# Side-chain swaps in an antibody Fv against a MaoC-like domain-containing protein

The surface covered by the binder consisted mostly of loops on a MaoC-like domain-containing protein from Actinomycetota. It combined basic side chains with nonpolar residues and exposed backbone. The binder was an antibody Fv, made up of a VH and a VL chain.

Target sequence: MSRRTFDSVSVGDTFGPTEVAVERETLVAYANASGDQNPIHQDEAFAKSVGLPDVIAHGMWTMGATSSVLVEWVGDPGAVLDIGTRFTKPVVVPVDGSAVTVTGVVKSADEETRSVLVDLTTVCGEDKVLGRCQARVALA

Starting design: VH: QVQLVQSGAEVKKPGASVKVSCKASGYTFKYYQTHWVRQAPGQGLEWMGYIFVVLSDIKYNEKFKGKATMTSDTSASTAYMELSSLRSDDTAVYYCARLNDDTFDFDYWGQGTTVTVSS VL: DIVMTQSPSTLSASVGDRVTITCKASQSVNKLVAWYQQKPGKAPKLLISDASSGQSGVPSRFSGSGSGTEFTLTISSLQPDDFATYFCQQNYFESPTFGQGTKLEIK

All structures were computed, and every effect on binding is a prediction drawn from them rather than a measurement. Residues are numbered sequentially along each chain; binder residues carry VH or VL, and those without a chain label belong to the target. Each variant was made from and compared with the reference, meaning the best design up to that point, beginning with the starting design.

## The CDR3 loops and the neighbouring CDR2 loops

The swap VH F104E replaced a CDR-H3 phenylalanine that lay against R86, T88, G131 and R132 of the target. It was predicted to weaken binding. The variant could not be placed reliably on the target, so its contacts were unknown. Glutamate might seem a natural partner for the arginines, but its charge probably did not make up for the loss of a broad aromatic face.

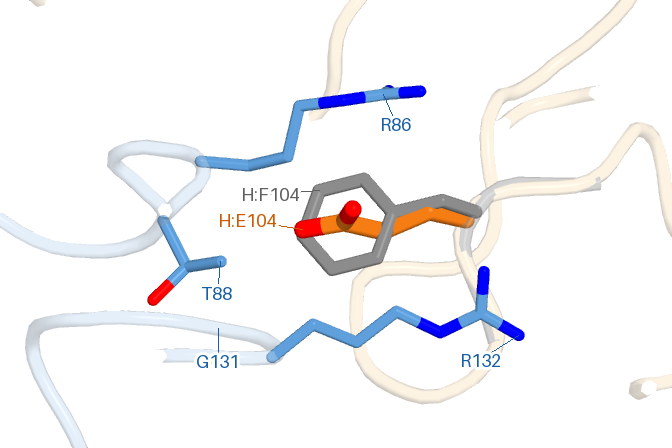
VH F104E is laid onto the earlier design's pose, with the old side chain in gray, the new one in orange and target residues R86, T88, G131 and R132 in blue. Each close-up shows one of several predicted models, with close polar atoms joined by dashes; some don't hold up in repeat predictions, and the text doesn't count them.

The VH L55I variant altered a CDR-H2 leucine that rested on target F87. It was computed to be a weaker binder than the reference, and its position on the target was uncertain. Isoleucine has the same size as leucine but branches closer to the backbone, which suggested that shape or reach mattered here in addition to nonpolar character.

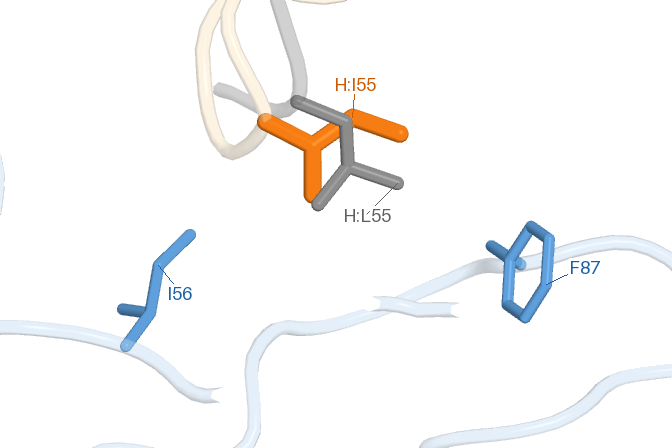
VH L55I is shown beside target I56 and F87.

In CDR-H3, VH L99F put an aromatic ring in place of a leucine that only grazed R86. Carrying this swap, the binder formed a weaker predicted interaction than the reference did. No dependable model of the complex emerged. The larger ring may have crowded the base of the loop, although there were no contacts to confirm this.

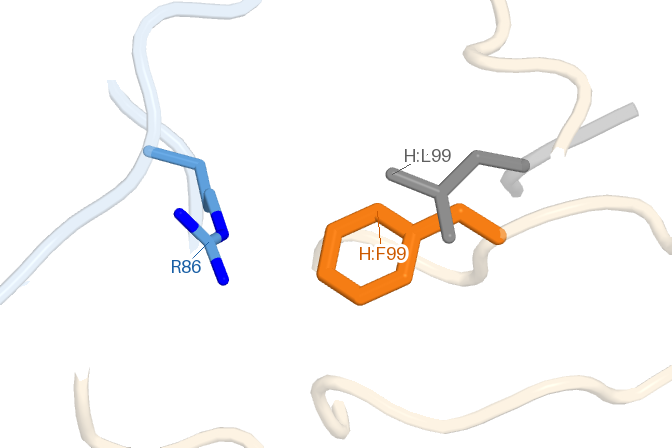
VH L99F is shown with target R86.

VL E94Y exchanged a CDR-L3 glutamate, which leaned on R86, for tyrosine. The swap left predicted binding about the same and was not kept. The tyrosine made only marginal contact with R86. The glutamate had formed no salt bridge with that arginine, which may explain why its charge was dispensable.

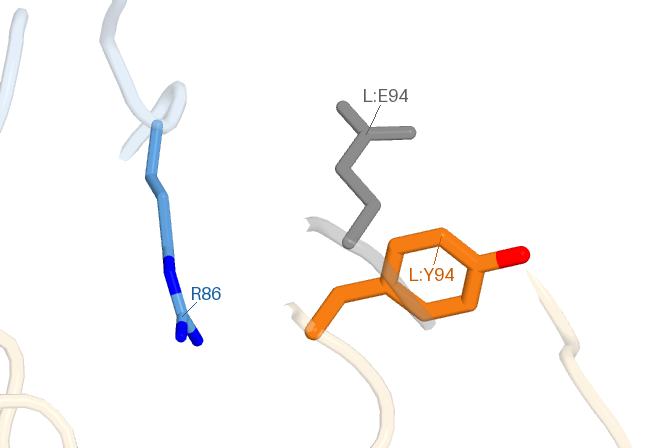
VL E94Y is shown next to target R86.

The VH F104D variant placed a short acidic side chain where the phenylalanine had met R86, T88, G131 and R132. It was the weaker binder in the prediction, with no well-defined binding position. Aspartate offers even less nonpolar surface than glutamate, so lost packing was again the likely cause.

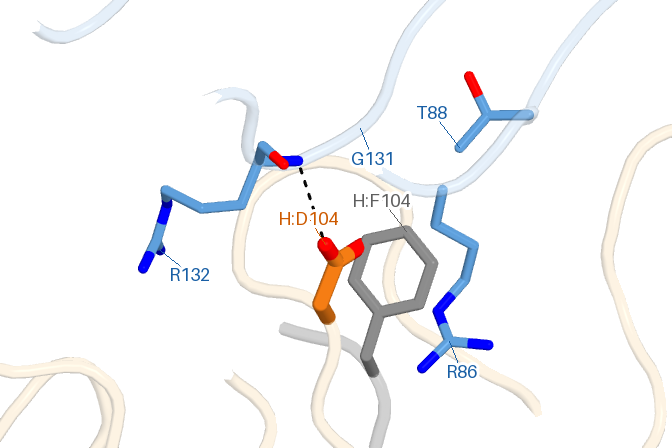
VH F104D is shown among target R86, T88, G131 and R132.

VL D50S removed the CDR-L2 carboxylate that formed a salt bridge with R132. With serine there, the modelled interaction was weaker than that of the reference, and the arrangement of the complex was unresolved. A short, neutral serine cannot supply an ion pair, so the result suggested that this salt bridge helped to hold R132.

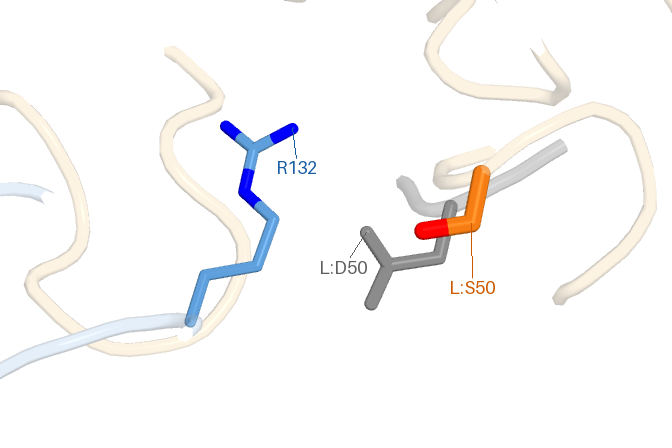
VL D50S is shown with target R132.

VH L55W introduced tryptophan at the CDR-H2 position where leucine had touched F87. The swap greatly strengthened predicted binding, and this variant became the reference. The tryptophan kept the contact with F87, extended to I56, G59 and P90, and formed a hydrogen bond to the backbone of T88. An indole combines a large nonpolar surface with an NH donor, so it probably filled space that leucine and isoleucine could not while also satisfying a backbone carbonyl.

Contacts changed elsewhere as well. VH Y32 gained a hydrogen bond to K89, VH D101 a salt bridge with K89, and VH D102 a salt bridge with K128, whereas VL N91 and VL F93 lost backbone hydrogen bonds to R86. Part of the gain may therefore have come from the Fv settling differently on the target.

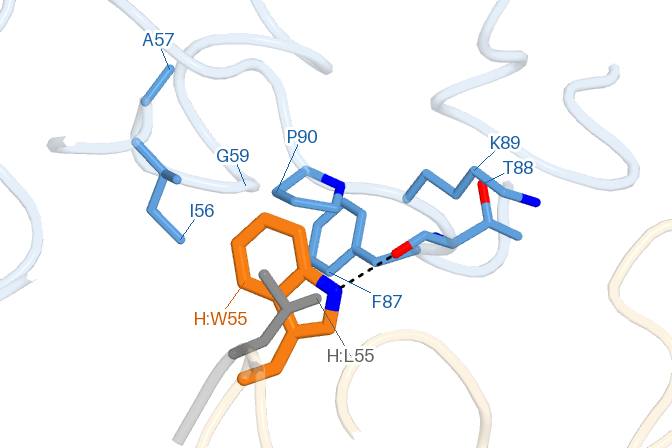
VH L55W is shown with target I56, A57, G59, F87, T88, K89 and P90.

## CDR-H3 and the VL loops at R86 and R132

The VH F104E variant was built again, now from the reference containing VH W55, in which the phenylalanine still contacted R86, T88, G131 and R132. It was predicted to be a far weaker binder. The glutamate stayed against R86, G131 and R132, making a salt bridge with R86 and a hydrogen bond to the backbone of R132. However, contact with T88 disappeared, as did the hydrogen bonds from VL N91 to R132. The new polar bonds apparently could not repay the lost ring packing and the cost of stripping water from a carboxylate.

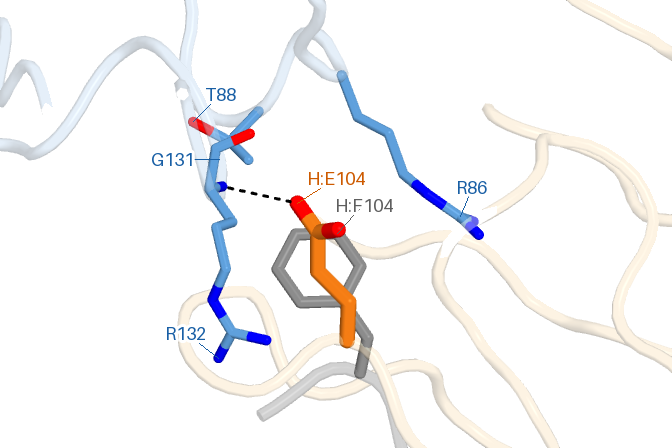
VH F104E is shown against target R86, T88, G131 and R132.

VH F104Y added just a hydroxyl to the ring that sat among R86, T88, G131 and R132. Carrying it, the binder had a weaker computed interaction than the reference. The tyrosine hydrogen-bonded to the backbone of G131 and retained the other contacts except that with T88. Nearby, VH T103 and VL N91 lost their hydrogen bonds to R132, while backbone hydrogen bonds appeared from VH D102 to R132 and from VL N91 and VL F93 to R86. This reshuffling suggested a closely fitted site that could not take the hydroxyl without disturbing its neighbours.

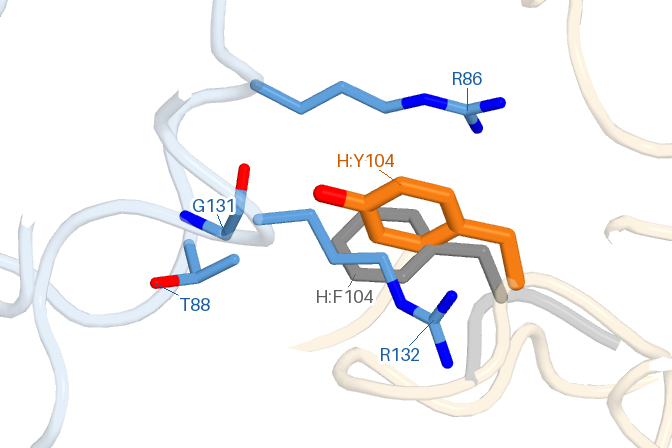
VH F104Y is shown with target R86, T88, G131 and R132.

In CDR-L1, VL L32Y replaced a leucine lying against R132. The swap strengthened predicted binding and was carried forward with VH W55 in the new reference. The tyrosine also lay against R132 and acquired no new partner, so the contacts alone did not explain the gain. A flat aromatic ring may cover an arginine side chain better than a branched aliphatic group does, possibly with some cation–π attraction.

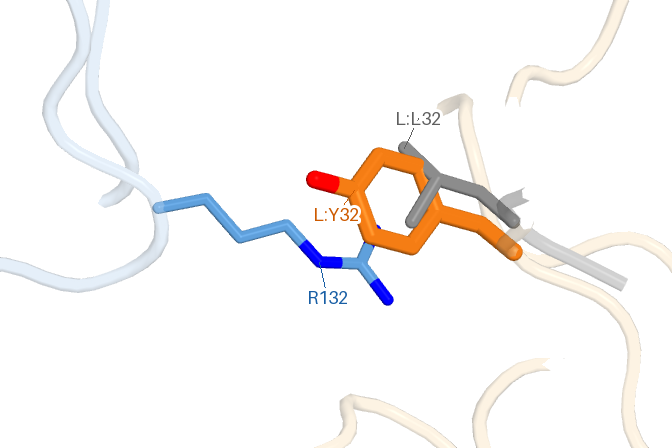
VL L32Y is shown beside target R132.

The VL F93T variant changed a CDR-L3 phenylalanine that, in this reference, only brushed R86. It was predicted to be neither clearly stronger nor weaker, and the reference stood. Threonine was similarly peripheral to R86. The tolerance of a much smaller, more polar side chain implied that this ring contributed little to the interface.

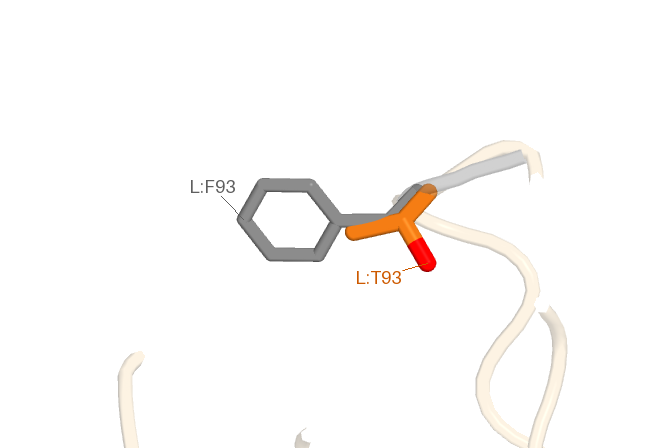
VL F93T is shown with no target residue close enough to be drawn.

At the adjacent position, VL Y92F removed the hydroxyl from a tyrosine at the fringe of R132. With this swap, the modelled interaction roughly matched that of the reference, and tyrosine was retained. The phenylalanine scarcely reached R132 either, so the hydroxyl probably had no important partner on the target.

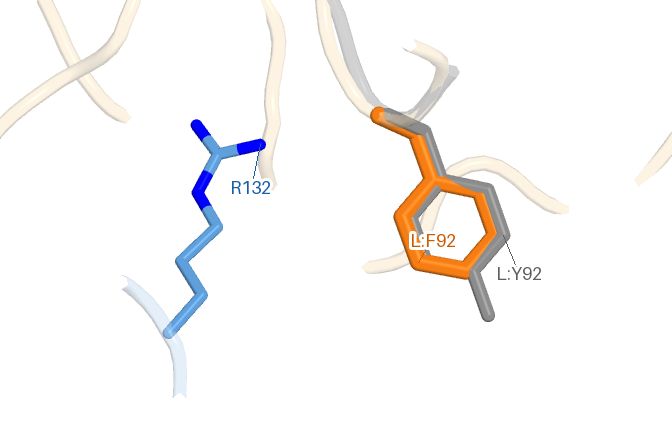
VL Y92F is shown near target R132.

## The VH loops and CDR-L3 across the site

VH K30I replaced a CDR-H1 lysine that hydrogen-bonded to the backbone of G51 and lay along G51 and L52. The swap was predicted to strengthen binding, and it joined VH W55 and VL Y32 in the reference. Isoleucine gave up the hydrogen bond but kept contact with both residues. A compact nonpolar side chain probably suited L52 better than a flexible, charged one, and an exposed hydrogen bond often adds little because water competes for it. Removing a positive charge from a binder facing a basic surface may also have helped.

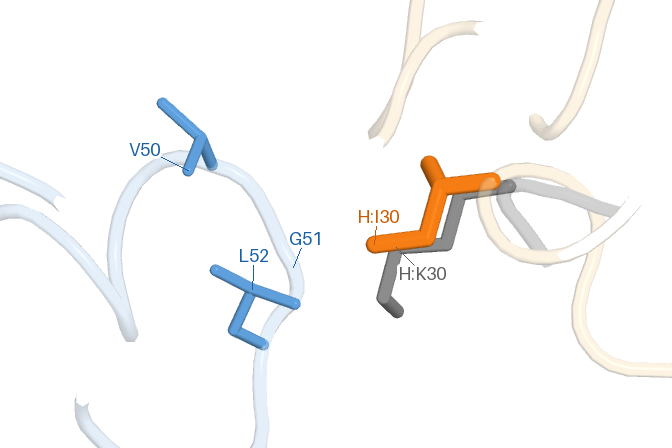
VH K30I is shown with target V50, G51 and L52.

The VH F104D variant was rebuilt from this reference, again removing the ring that bridged R86, T88, G131 and R132. It was computed to be much the weaker binder. Aspartate formed salt bridges with R86 and R132 but remained closely packed only against R132, and VL N91 lost a backbone hydrogen bond to R86 that was present in this reference. As with glutamate, complementary charge seemed a poor substitute for filling the site.

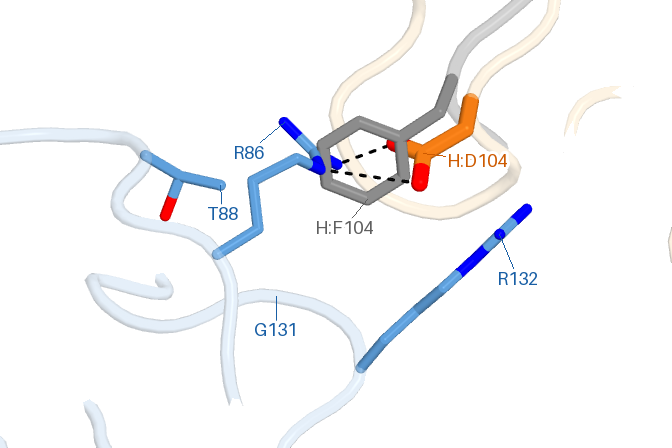
VH F104D is shown beside target R86, T88, G131 and R132.

VL N91T altered a CDR-L3 asparagine that made backbone hydrogen bonds to R86 and R132 and a further hydrogen bond to R132. Carrying threonine, the binder formed a predicted interaction about equal to that of the reference, which was kept. Threonine preserved the bonds to R132 but not the bond to R86. A small polar residue able to engage R132 thus appeared sufficient.

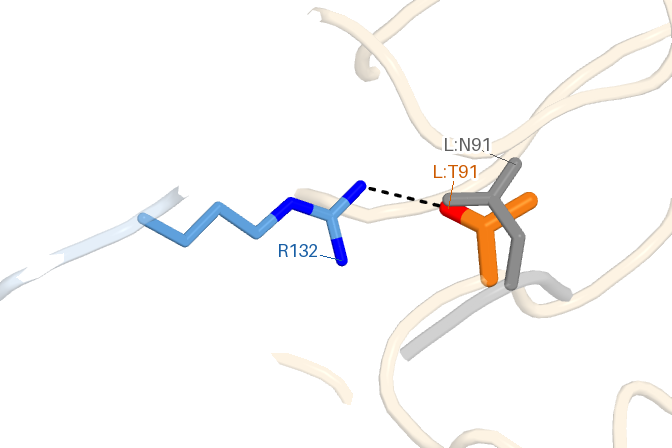
VL N91T is shown with target R132.

In CDR-H1, VH Y31F took the hydroxyl off a tyrosine resting on P90. The swap left computed binding essentially unchanged and was not adopted. Phenylalanine maintained the P90 contact and also reached P53, without evident benefit. Aromatic rings pack well against proline, and the ring shared by both residues was probably the useful part.

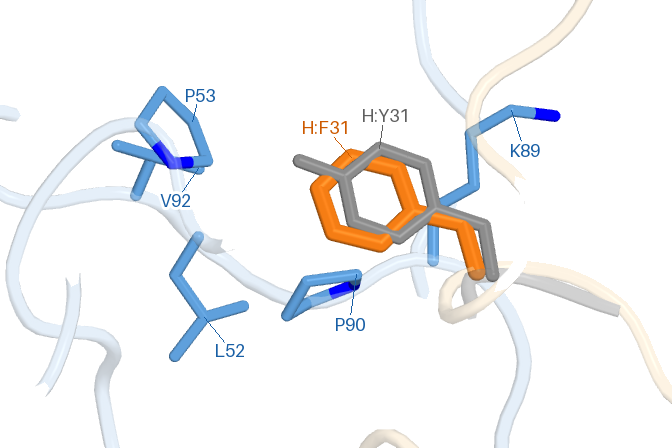
VH Y31F is shown among target L52, P53, K89, P90 and V92.

The VH W55S variant put serine in place of the CDR-H2 tryptophan that contacted I56, G59, F87 and P90 and hydrogen-bonded to the backbone of T88. It was predicted to bind far more weakly than the reference. Serine made no persistent contact with the target. Although it can donate a hydrogen bond, it was presumably too short to reach T88 or to cover the surrounding nonpolar surface.

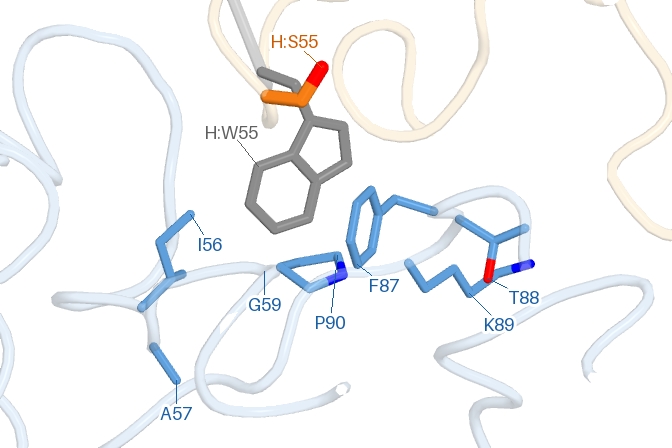
VH W55S is shown with target I56, A57, G59, F87, T88, K89 and P90.

## The interface as a whole

The best design overall carried VH K30I, VH L55W and VL L32Y. It was predicted to bind far more strongly than the starting design, and its interface was modelled with confidence.

Final design: VH: QVQLVQSGAEVKKPGASVKVSCKASGYTFIYYQTHWVRQAPGQGLEWMGYIFVVWSDIKYNEKFKGKATMTSDTSASTAYMELSSLRSDDTAVYYCARLNDDTFDFDYWGQGTTVTVSS VL: DIVMTQSPSTLSASVGDRVTITCKASQSVNKYVAWYQQKPGKAPKLLISDASSGQSGVPSRFSGSGSGTEFTLTISSLQPDDFATYFCQQNYFESPTFGQGTKLEIK

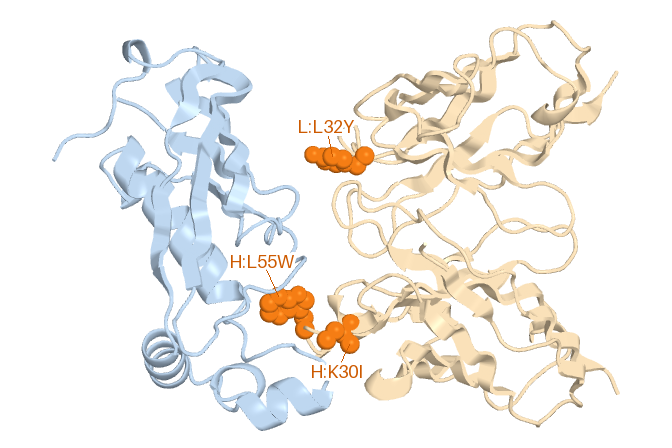
The whole final complex is shown with the target in pale blue, the binder in pale orange and the side chains that differ from the start as orange spheres.

The predictions favored a binder anchored by aromatic side chains at VH 55 and VH 104. At VH 55 they preferred tryptophan, which spanned I56, G59, F87 and P90 while bonding to the T88 backbone. At VH 104 they preferred phenylalanine, fitted among R86, T88, G131 and R132. Target R132 was best served by tyrosine at VL 32 and aspartate at VL 50, with either asparagine or threonine at VL 91. Beside G51 and L52, the nonpolar isoleucine was favored over lysine at VH 30.

Either ring tested at VH 31 sufficed against P90, and the swaps at VL 92, VL 93 and VL 94 made little predicted difference. The final model also included nonpolar contacts from VH F52 and VH V54, a backbone hydrogen bond from VH T103 to R132, and polar contacts from VH Y32, VH D101 and VH D102 to the target lysines, although no variant tested these positions.

The predictions argued against smaller side chains at VH 55, phenylalanine at VH 99, loss of the carboxylate at VL 50, and an added hydroxyl or an acid at VH 104. On this basic surface, they favored acidic residues as a complement to close aromatic packing, and disfavored trading the VH F104 ring for a charge even when salt bridges formed.